# Side-chain replacements in a minibinder against a cytidyltransferase-like protein

The target is a cytidyltransferase-like domain-containing protein from the Patescibacteria group.

Target sequence: MKKTGMVFGVFDCLHEGHKYFLAEAAKQCDELFVVVATDEVVEELKGHYPERTYENRVGALKVFNARFQVLPGDEIVGSWEVFEKVRPDIVFLGYDQEAIAEELRQRKMPFLFLDAHHPERYKSSLMHLE

Starting binder sequence: MEFSREQVSRILNRYPDGRIAKRFRKKVEKADPDVDIQELARRFYESADSEDKQRFLWLASFYPDDDQ

Computed backbone of the complex, before any changes:
């Protein structure tokens, strides 16, 4: 009955593109888990720390929607330990997260791409292009 | 695994200081300049150990917040 969704991201300096994606995901489930990359994982992958700390990024997400269930991303990149904490009914992916979809297929985790139009992501009319 | 030109460009140009990006760039610099960059990414991914495969995959896919 209750549908759980999950999304993944850094969500640094939360902007209108993030908000649009998160809002679309939240519409399609009853409970949304937002998995937020830790500061050290971001540094490992990108070679620099995020502009905001993990705690500040979580805080901004909760200001945007207090009902989000925020979890830290895996300490070891690619361990997928988050699925041991919560196995969602569905994962929502941004259009640039296609390579993750292959891992989800191999793990038999249902997923859906959310179509976000990059040039117009800050406008409410972006939803009319779907 | 297949990587788009856009994904490969992000790894090389947006995240050049990450460990996995540096390893990939070294392979690109040593490769025949006529080999397609998407093919080099595929080869790099396929030859990597399991942890580096995940690092490359996540960086390529990535957490999508730096496209702004």
């Amino acid at each position: 009955m209750k549908k759980t969704g999950m999304v993944f991201g850094v969500f640094d300096c939360l902007h209108e593109g993030h908000k649009y994606f998160l809002a679309e995901a939240a519409k399609q489930c009853d409970e949304l888990f937002v998995v937020v990359a830790t500061d050290e994982v971001v540094e490992e992958l990108k070679g620099h720390y995020p502009e905001r700390t993990y705690e500040n990024r979580v805080g901004a997400l909760k200001v945007f929607n207090a009902r989000f269930q925020v979890l830290p991303g895996d300490e070891i990149v690619g361990s997928w330990e988050v699925f041991e904490k919560v196995r969602p009914d569905i994962v929502f992916l941004g259009y640039d997260q296609e390579a993750i979809a292959e891992e989800l297929r191999q793990r038999k985790m249902p997923f859906l791409f959310l179509d976000a139009h990059h040039p117009e992501r800050y406008k409410s009319s972006l939803m009319h292009l779907e | 695994m297949e990587f788009s030109r856009e994904q490969v460009s992000r790894i090389l140009n947006r995240y050049p200081d990450g460990r996995i990006a540096k390893r990939f760039r070294k392979k690109v610099e040593k490769a025949d300049p006529d080999v397609d960059i998407q093919e080099l990414a595929r080869r790099f991914y396929e030859s990597a150990d399991s942890e580096d495969k995940q690092r490359f995959l996540w960086l390529a896919s990535f957490y999508p917040d730096d496209d702004q």

All structures and binding effects described here come from computation, not from experiment.

## Arg55 to Gln, Gln68 to Trp

With glutamine in place of Arg55 and tryptophan in place of Gln68, the mutant is expected to be a weaker binder than the starting design, which serves as the reference. Arg55, in the binder's fourth helix, forms a salt bridge with target Glu44 and lies against target Leu45 and Val77; the terminal Gln68 only grazes the target. The mutant has no reliable pose, but neutral glutamine cannot keep the salt bridge, a plausible cost.

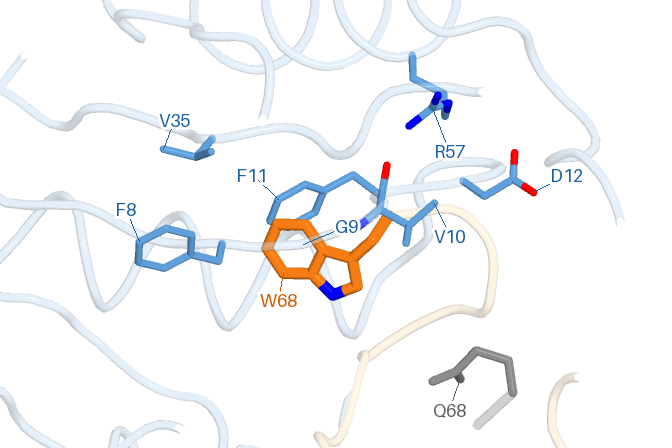
Tryptophan in place of binder Gln68 near target Phe8, Val10 and Phe11, with the old side chain gray, the new one orange and target residues blue. The close-ups each come from a single predicted structure, whose polar contacts are dashed; a bond that most other predictions lack is treated as absent in the text.

## Tyr45 to Asn, Ala60 to Pro

Asparagine in place of Tyr45 and proline in place of Ala60 are together predicted to diminish binding. Both original residues are helical and make only marginal contact, with target Glu103 and Asp96 respectively. Proline lacks the backbone NH that a helix needs, so the binder's own fold may suffer.

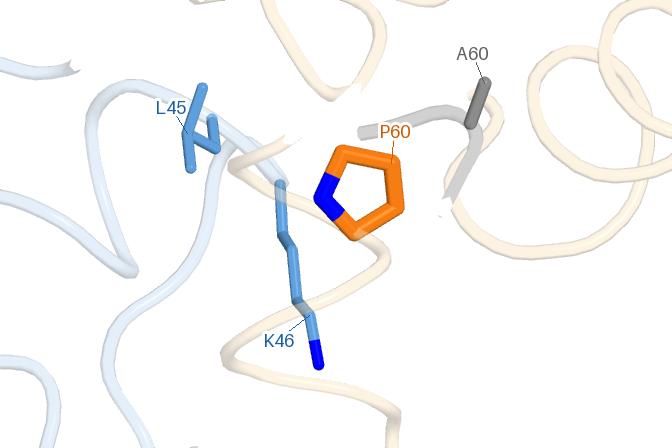
Proline in place of binder Ala60, with target Leu45 and Lys46.

## Trp58 to Phe, Ser61 to His

This mutant, with phenylalanine in place of Trp58 and histidine in place of Ser61, comes out far behind in the prediction. In the reference, Trp58 rests on the target's hydrophobic Phe8, Val77, Trp80 and Ile100, while Ser61 hydrogen-bonds to the backbone of target Ala99 and Ile100. Histidine may be too bulky for so close an approach, though the two effects cannot be separated.

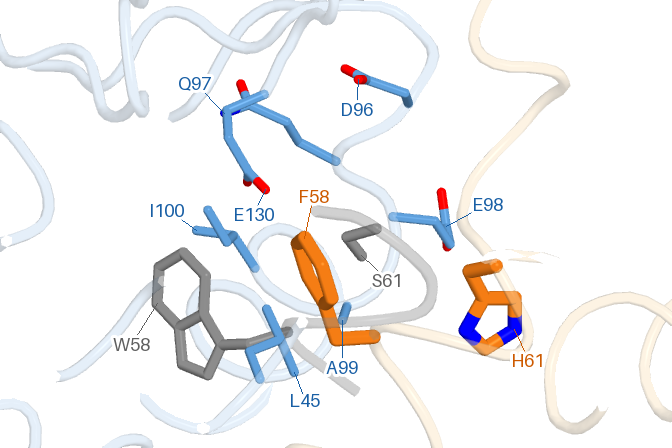
Phenylalanine and histidine at binder positions 58 and 61, with target Leu45, Gln97, Ala99 and Ile100.

## Leu57 to Asn, Tyr63 to Gln

For asparagine in place of Leu57 and glutamine in place of Tyr63, the predicted effect is strongly negative. Leu57 sits against target Ala99 and Glu103, and Tyr63, just past the fourth helix, brushes target Phe8 and Gln97. No dependable pose emerges; trading two large, mostly nonpolar side chains for amides may remove useful packing.

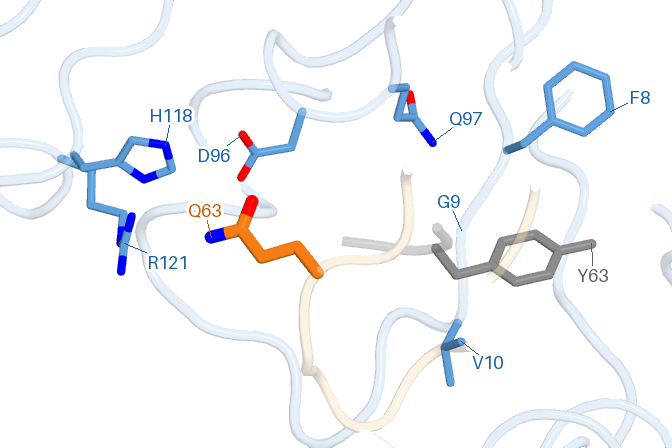
Glutamine in place of binder Tyr63, near target Phe8, Gly9 and Gln97.

## Arg10 to Ser, Arg55 to Phe

Serine in place of Arg10 and phenylalanine in place of Arg55 make the mutant less likely to bind, by the model. Arg10, in the first helix, pairs with target Asp96, as Arg55 does with target Glu44. Neither replacement carries a charge, so the loss of either salt bridge could be responsible.

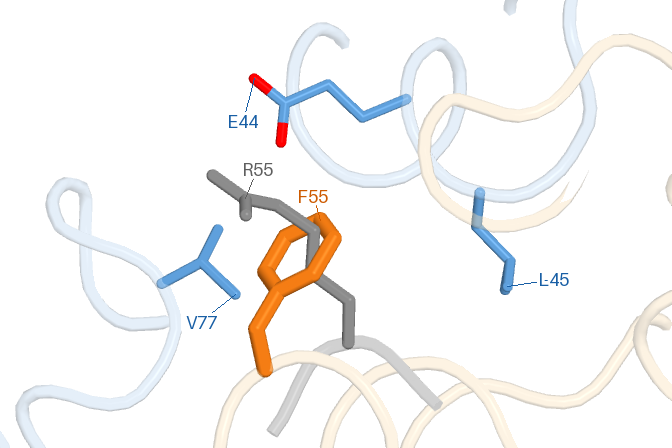
Phenylalanine in place of binder Arg55, with target Glu44, Leu45 and Val77.

## Gly18 to Glu, Ser61 to Arg

With glutamate in place of Gly18 and arginine in place of Ser61, the mutant is expected to be a much weaker binder. Gly18 lies in a loop that skims target residues Glu44 to Gly47, where an added acid could be repelled. Arginine, meanwhile, is far longer than the serine that fits against the target backbone.

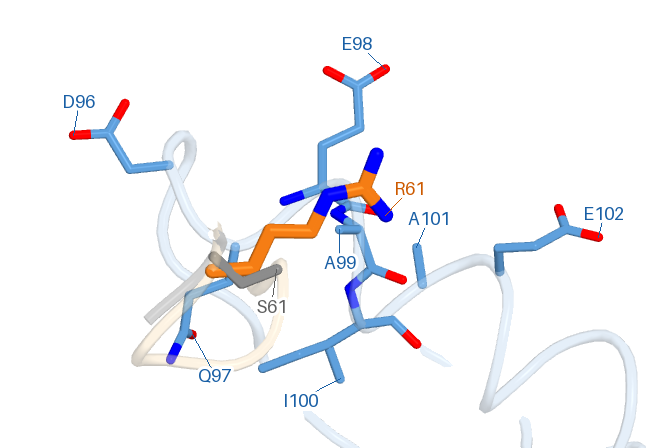
Arginine in place of binder Ser61, beside target Gln97, Ala99 and Ile100.

## Asp17 to Glu, Leu59 to Tyr

Glutamate in place of Asp17 and tyrosine in place of Leu59 are predicted to diminish binding sharply. The loop residue Asp17 has little contact with target Lys46 and Gly47, and glutamate preserves its charge. Suspicion falls more on tyrosine, whose ring may not fit where Leu59 meets target Leu45, but no trustworthy pose confirms this.

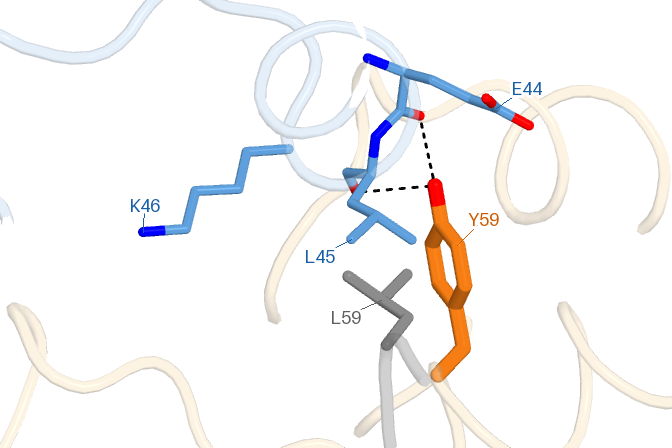
Tyrosine in place of binder Leu59, with target Glu44, Leu45 and Lys46.

## Tyr15 to Leu, Tyr63 to Pro

The predicted effect of leucine in place of Tyr15 and proline in place of Tyr63 is large and negative. Tyr15, a loop residue, leans on target Lys46, and Tyr63 lightly touches target Phe8. Both rings are lost, and proline may also constrain the binder's tail unfavorably.

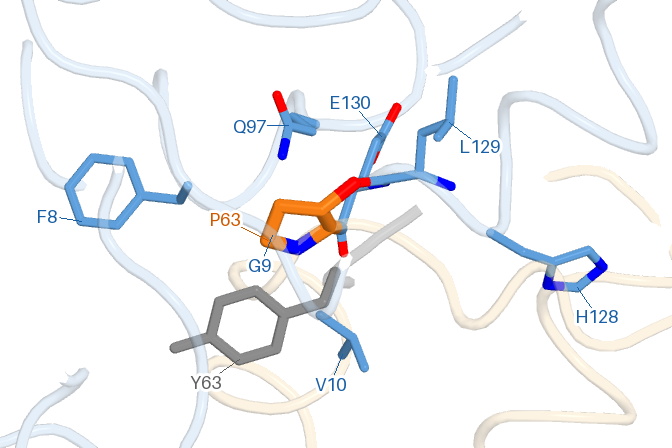
Proline in place of binder Tyr63, near target Phe8, Val10 and Gln97.

## Leu12 to Phe, Arg55 to Lys

A mutant with phenylalanine in place of Leu12 and lysine in place of Arg55 comes out about level in the prediction, and the reference is unchanged. Position 12 has no lasting target contact with either residue, and binder Met1 loses its contact with target Ala99. Lysine retains the salt bridge to target Glu44 and the packing on Leu45 and Val77, suggesting that either long, basic side chain serves.

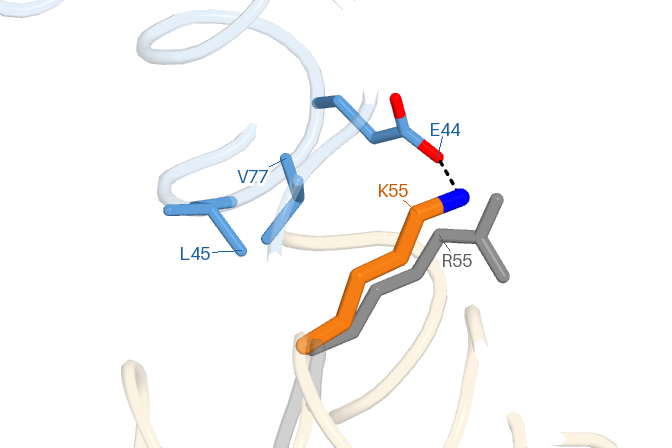
Lysine in place of binder Arg55, with target Glu44, Leu45 and Val77.

## Arg55 to Met, Phe62 to Ile

With methionine in place of Arg55 and isoleucine in place of Phe62, the mutant comes out behind in the prediction. Phe62, at the end of the fourth helix, only grazes target Asp96. Methionine offers a long chain but no charge for target Glu44, consistent with a need for that salt bridge.

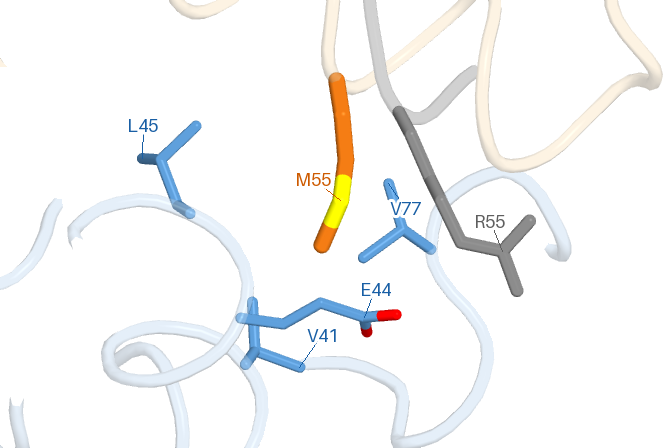
Methionine in place of binder Arg55, with target Val41, Glu44, Leu45 and Val77.

## Ser61 to Arg, Asp67 to Arg

Arginine in place of both Ser61 and Asp67 leaves the mutant less likely to bind, by the model. Asp67, in the tail, makes glancing contact with target Arg121, so the reversal could bring like charges together. Crowding at position 61 is again possible.

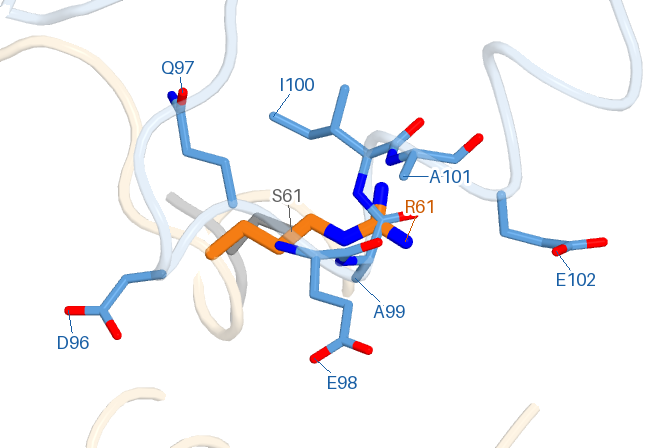
Arginine in place of binder Ser61, near target residues Asp96 to Glu102.

## Leu59 to Ile, Ser61 to Arg

Isoleucine in place of Leu59, combined with arginine in place of Ser61, is expected to give a weaker binder. Isoleucine keeps the hydrophobic character that suits target Leu45. Arg61 has now fared poorly with three different partners, which implicates it without isolating it.

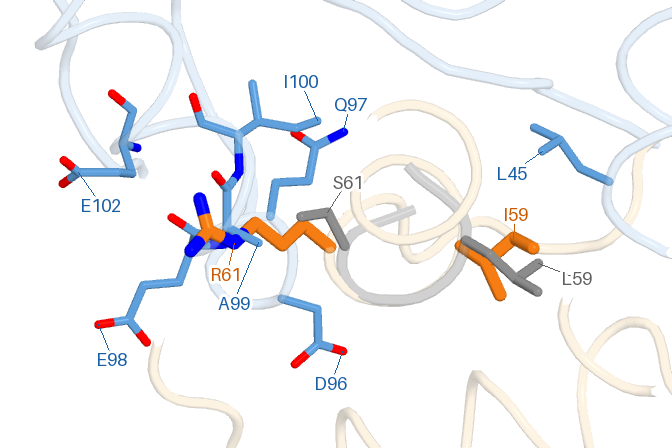
Isoleucine and arginine at binder positions 59 and 61, with target Leu45, Gln97 and Ile100.

## Leu57 to Val, Phe62 to Gln

Valine in place of Leu57 and glutamine in place of Phe62 are predicted to boost binding, and this mutant becomes the reference. The pose shifts. Val57 gives up leucine's contacts, whereas Gln62 packs against target Trp80 and Ile100 and hydrogen-bonds through its backbone to target Gln97.

Binder Tyr15 and Phe56 now reach target Leu45, and Arg55 bonds to the backbone of target Glu75, while Gln54 loses its hydrogen bonds to target Trp80 and Glu103. The gain may reflect this reseating, and neither replacement can be credited alone.

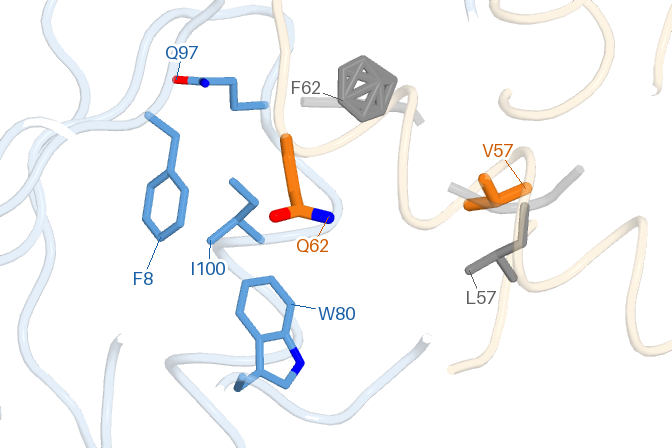
Valine and glutamine at binder positions 57 and 62, with target Phe8, Trp80, Gln97 and Ile100.

## Phe56 to Glu, Pro64 to Val

With glutamate in place of Phe56 and valine in place of Pro64, the mutant is far less likely to bind, by the model. In the new reference, Phe56 covers target Leu45 and Pro64 rests on target Gln97. A carboxylate is a poor partner for leucine, and losing proline may loosen the tail.

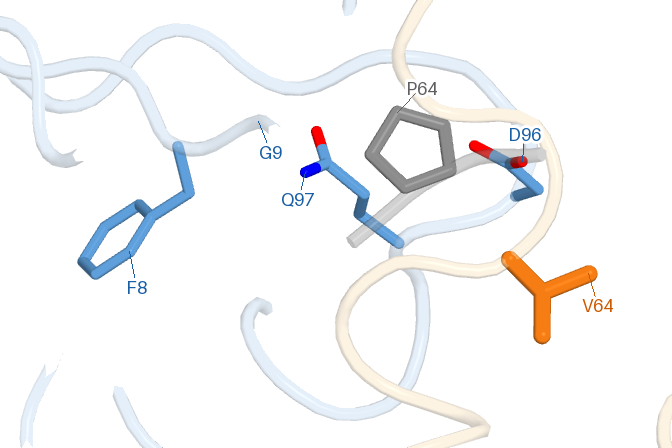
Valine in place of binder Pro64, with target Phe8, Gly9, Asp96 and Gln97.

## Glu2 to Gln, Arg55 to Tyr

Glutamine in place of Glu2 and tyrosine in place of Arg55 have a strongly negative predicted effect. Glu2 has no persistent contact with the target. The likelier cause is losing Arg55, which here engages both target Glu44 and the backbone of Glu75.

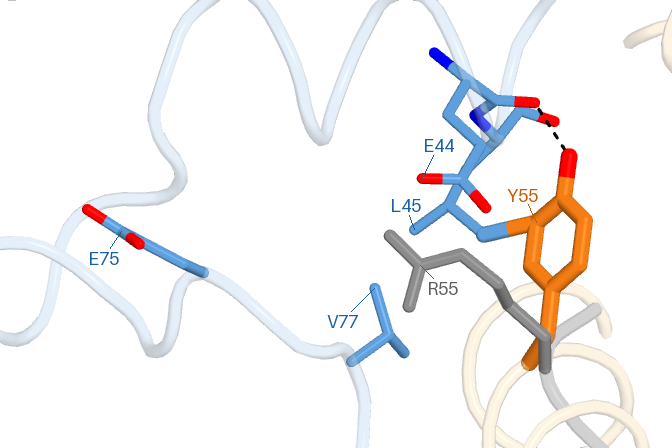
Tyrosine in place of binder Arg55, with target Glu44, Leu45, Glu75 and Val77.

## Gly18 to Asn, Trp58 to Phe

The mutant with asparagine in place of Gly18 and phenylalanine in place of Trp58 comes out ahead in the prediction and becomes the reference. Asn18 hydrogen-bonds to the backbone of target Glu44 and Leu45, which glycine only skimmed. Phe58 keeps tryptophan's contacts with target Val77, Gly78 and Trp80, leaves Asp74 to Ile76, and reaches Ile100 and Glu103.

Binder Leu59 gains target Val77 and Ser61 bonds to target Gln97, although Arg19 lets go of target Glu44 and Arg55 of Glu75. Phe58 is evidently tolerated in this setting, which points to His61 as the earlier liability, though the pose has since changed.

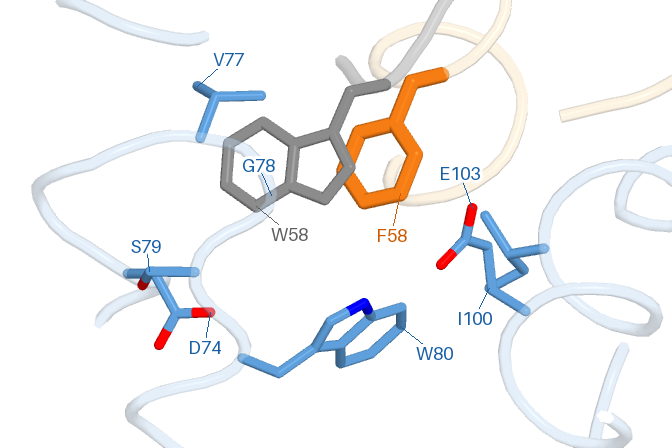
Phenylalanine in place of binder Trp58, with target Val77, Gly78, Trp80 and Ile100.

## Asp17 to Tyr, Gln62 to Phe

Tyrosine in place of Asp17 and phenylalanine in place of Gln62 are expected to yield a far weaker binder. Asp17 remains peripheral, while Gln62 lies against target Phe8 and Ile100 and bonds through its backbone to Gln97. Restoring the original ring may conflict with the shifted pose, or tyrosine may crowd the loop; no reliable structure settles the question.

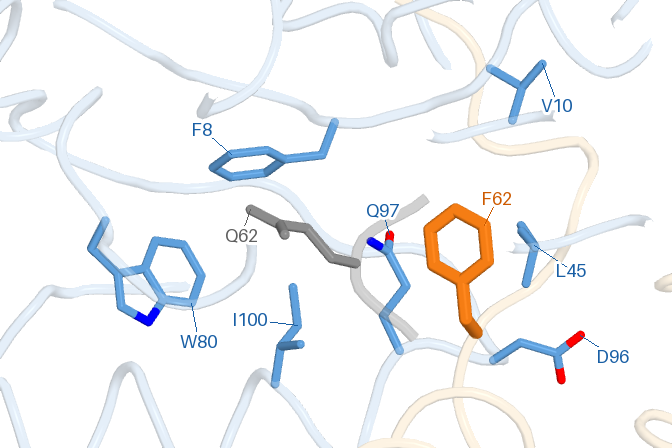
Phenylalanine in place of binder Gln62, with target Phe8, Trp80, Gln97 and Ile100.

## Asp17 to Gly, Asp66 to His

For glycine in place of Asp17 and histidine in place of Asp66, the predicted effect is positive, and the mutant becomes the reference. Position 17 still makes little contact. Asp66 had a backbone hydrogen bond to target His15 but sat near the like-charged target Asp96. His66 instead bonds to the backbone of target Phe8 and nestles among Phe11, His18 and Phe21.

Binder Asp65 gains a backbone hydrogen bond to target His18 and Asn18 packs on target Leu45, while Gln62 loses its bond to target Gln97. Relieved repulsion and aromatic packing probably explain the gain, although glycine may contribute.

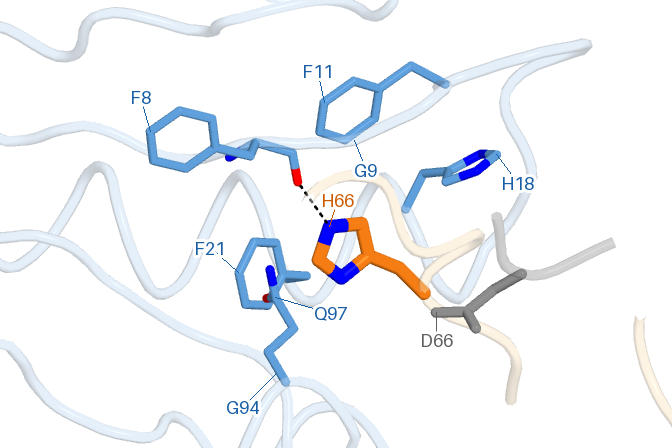
Histidine in place of binder Asp66, with target Phe8, Phe11, His18 and Phe21.

## Glu29 to Ala, His66 to Asp

With alanine in place of Glu29 and aspartate in place of His66, the mutant falls far behind in the prediction. Glu29, in the second helix, makes no steady contact with the target. The reversal at position 66 removes a ring from the target's aromatic cluster, supporting a role for histidine, though alanine could also affect the fold.

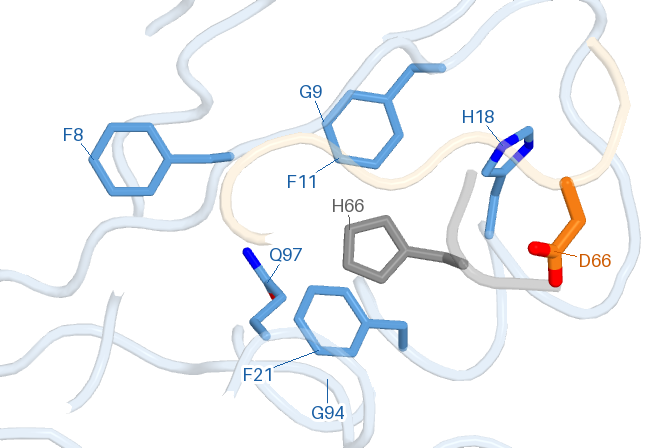
Aspartate in place of binder His66, with target Phe8, Phe11, His18 and Phe21.

## The resulting design and the target's preferences

The best design carries Gly17, Asn18, Val57, Phe58, Gln62 and His66. It is expected to be a much stronger binder than the starting design, and its interface is modelled with confidence.

Final binder sequence: MEFSREQVSRILNRYPGNRIAKRFRKKVEKADPDVDIQELARRFYESADSEDKQRFVFLASQYPDHDQ

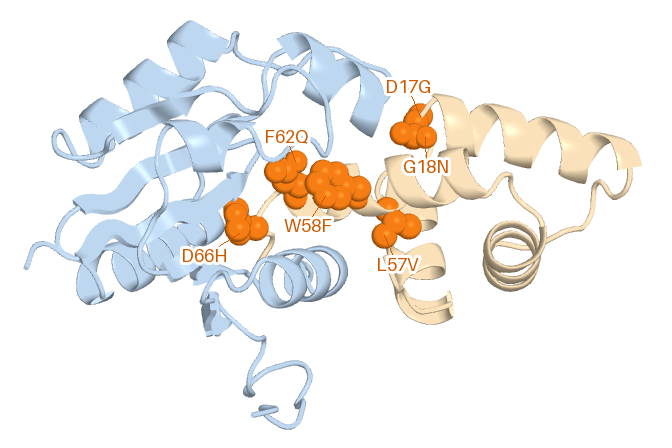
The final complex, with the target pale blue, the binder pale orange and side chains that differ from the start as orange spheres.

The predictions favor an interface carried by the binder's fourth helix and tail. Position 55 suits a long, basic side chain that pairs with target Glu44. Hydrophobic residues suit positions 56, 58 and 59: Phe56 against target Leu45, Phe58 against Val77, Trp80 and Ile100, and Leu59 against Val77. Position 61 favors a small hydrogen-bonding residue next to the backbone of target Gln97 and Ile100, and position 62 favors glutamine beside target Phe8.

In the tail, Tyr63 packs on target Gly9, Ala37, Val41 and Gly73, Pro64 makes a backbone hydrogen bond with target Val10, and Asp65 pairs with target Lys46. Histidine at position 66 suits the target's aromatic cluster. Elsewhere, Tyr15 and Asn18 hold the region around target Leu45, and Arg10, Arg14 and Arg19 form salt bridges with target Glu98, Asp96 and Glu43, respectively.

The predictions argue against neutral residues at position 55, bulk at 61, acids at 56 or 66, proline at 60 and removal of the ring at 63. Because all replacements were made in pairs, these preferences are inferences, best supported at positions 55, 61 and 66.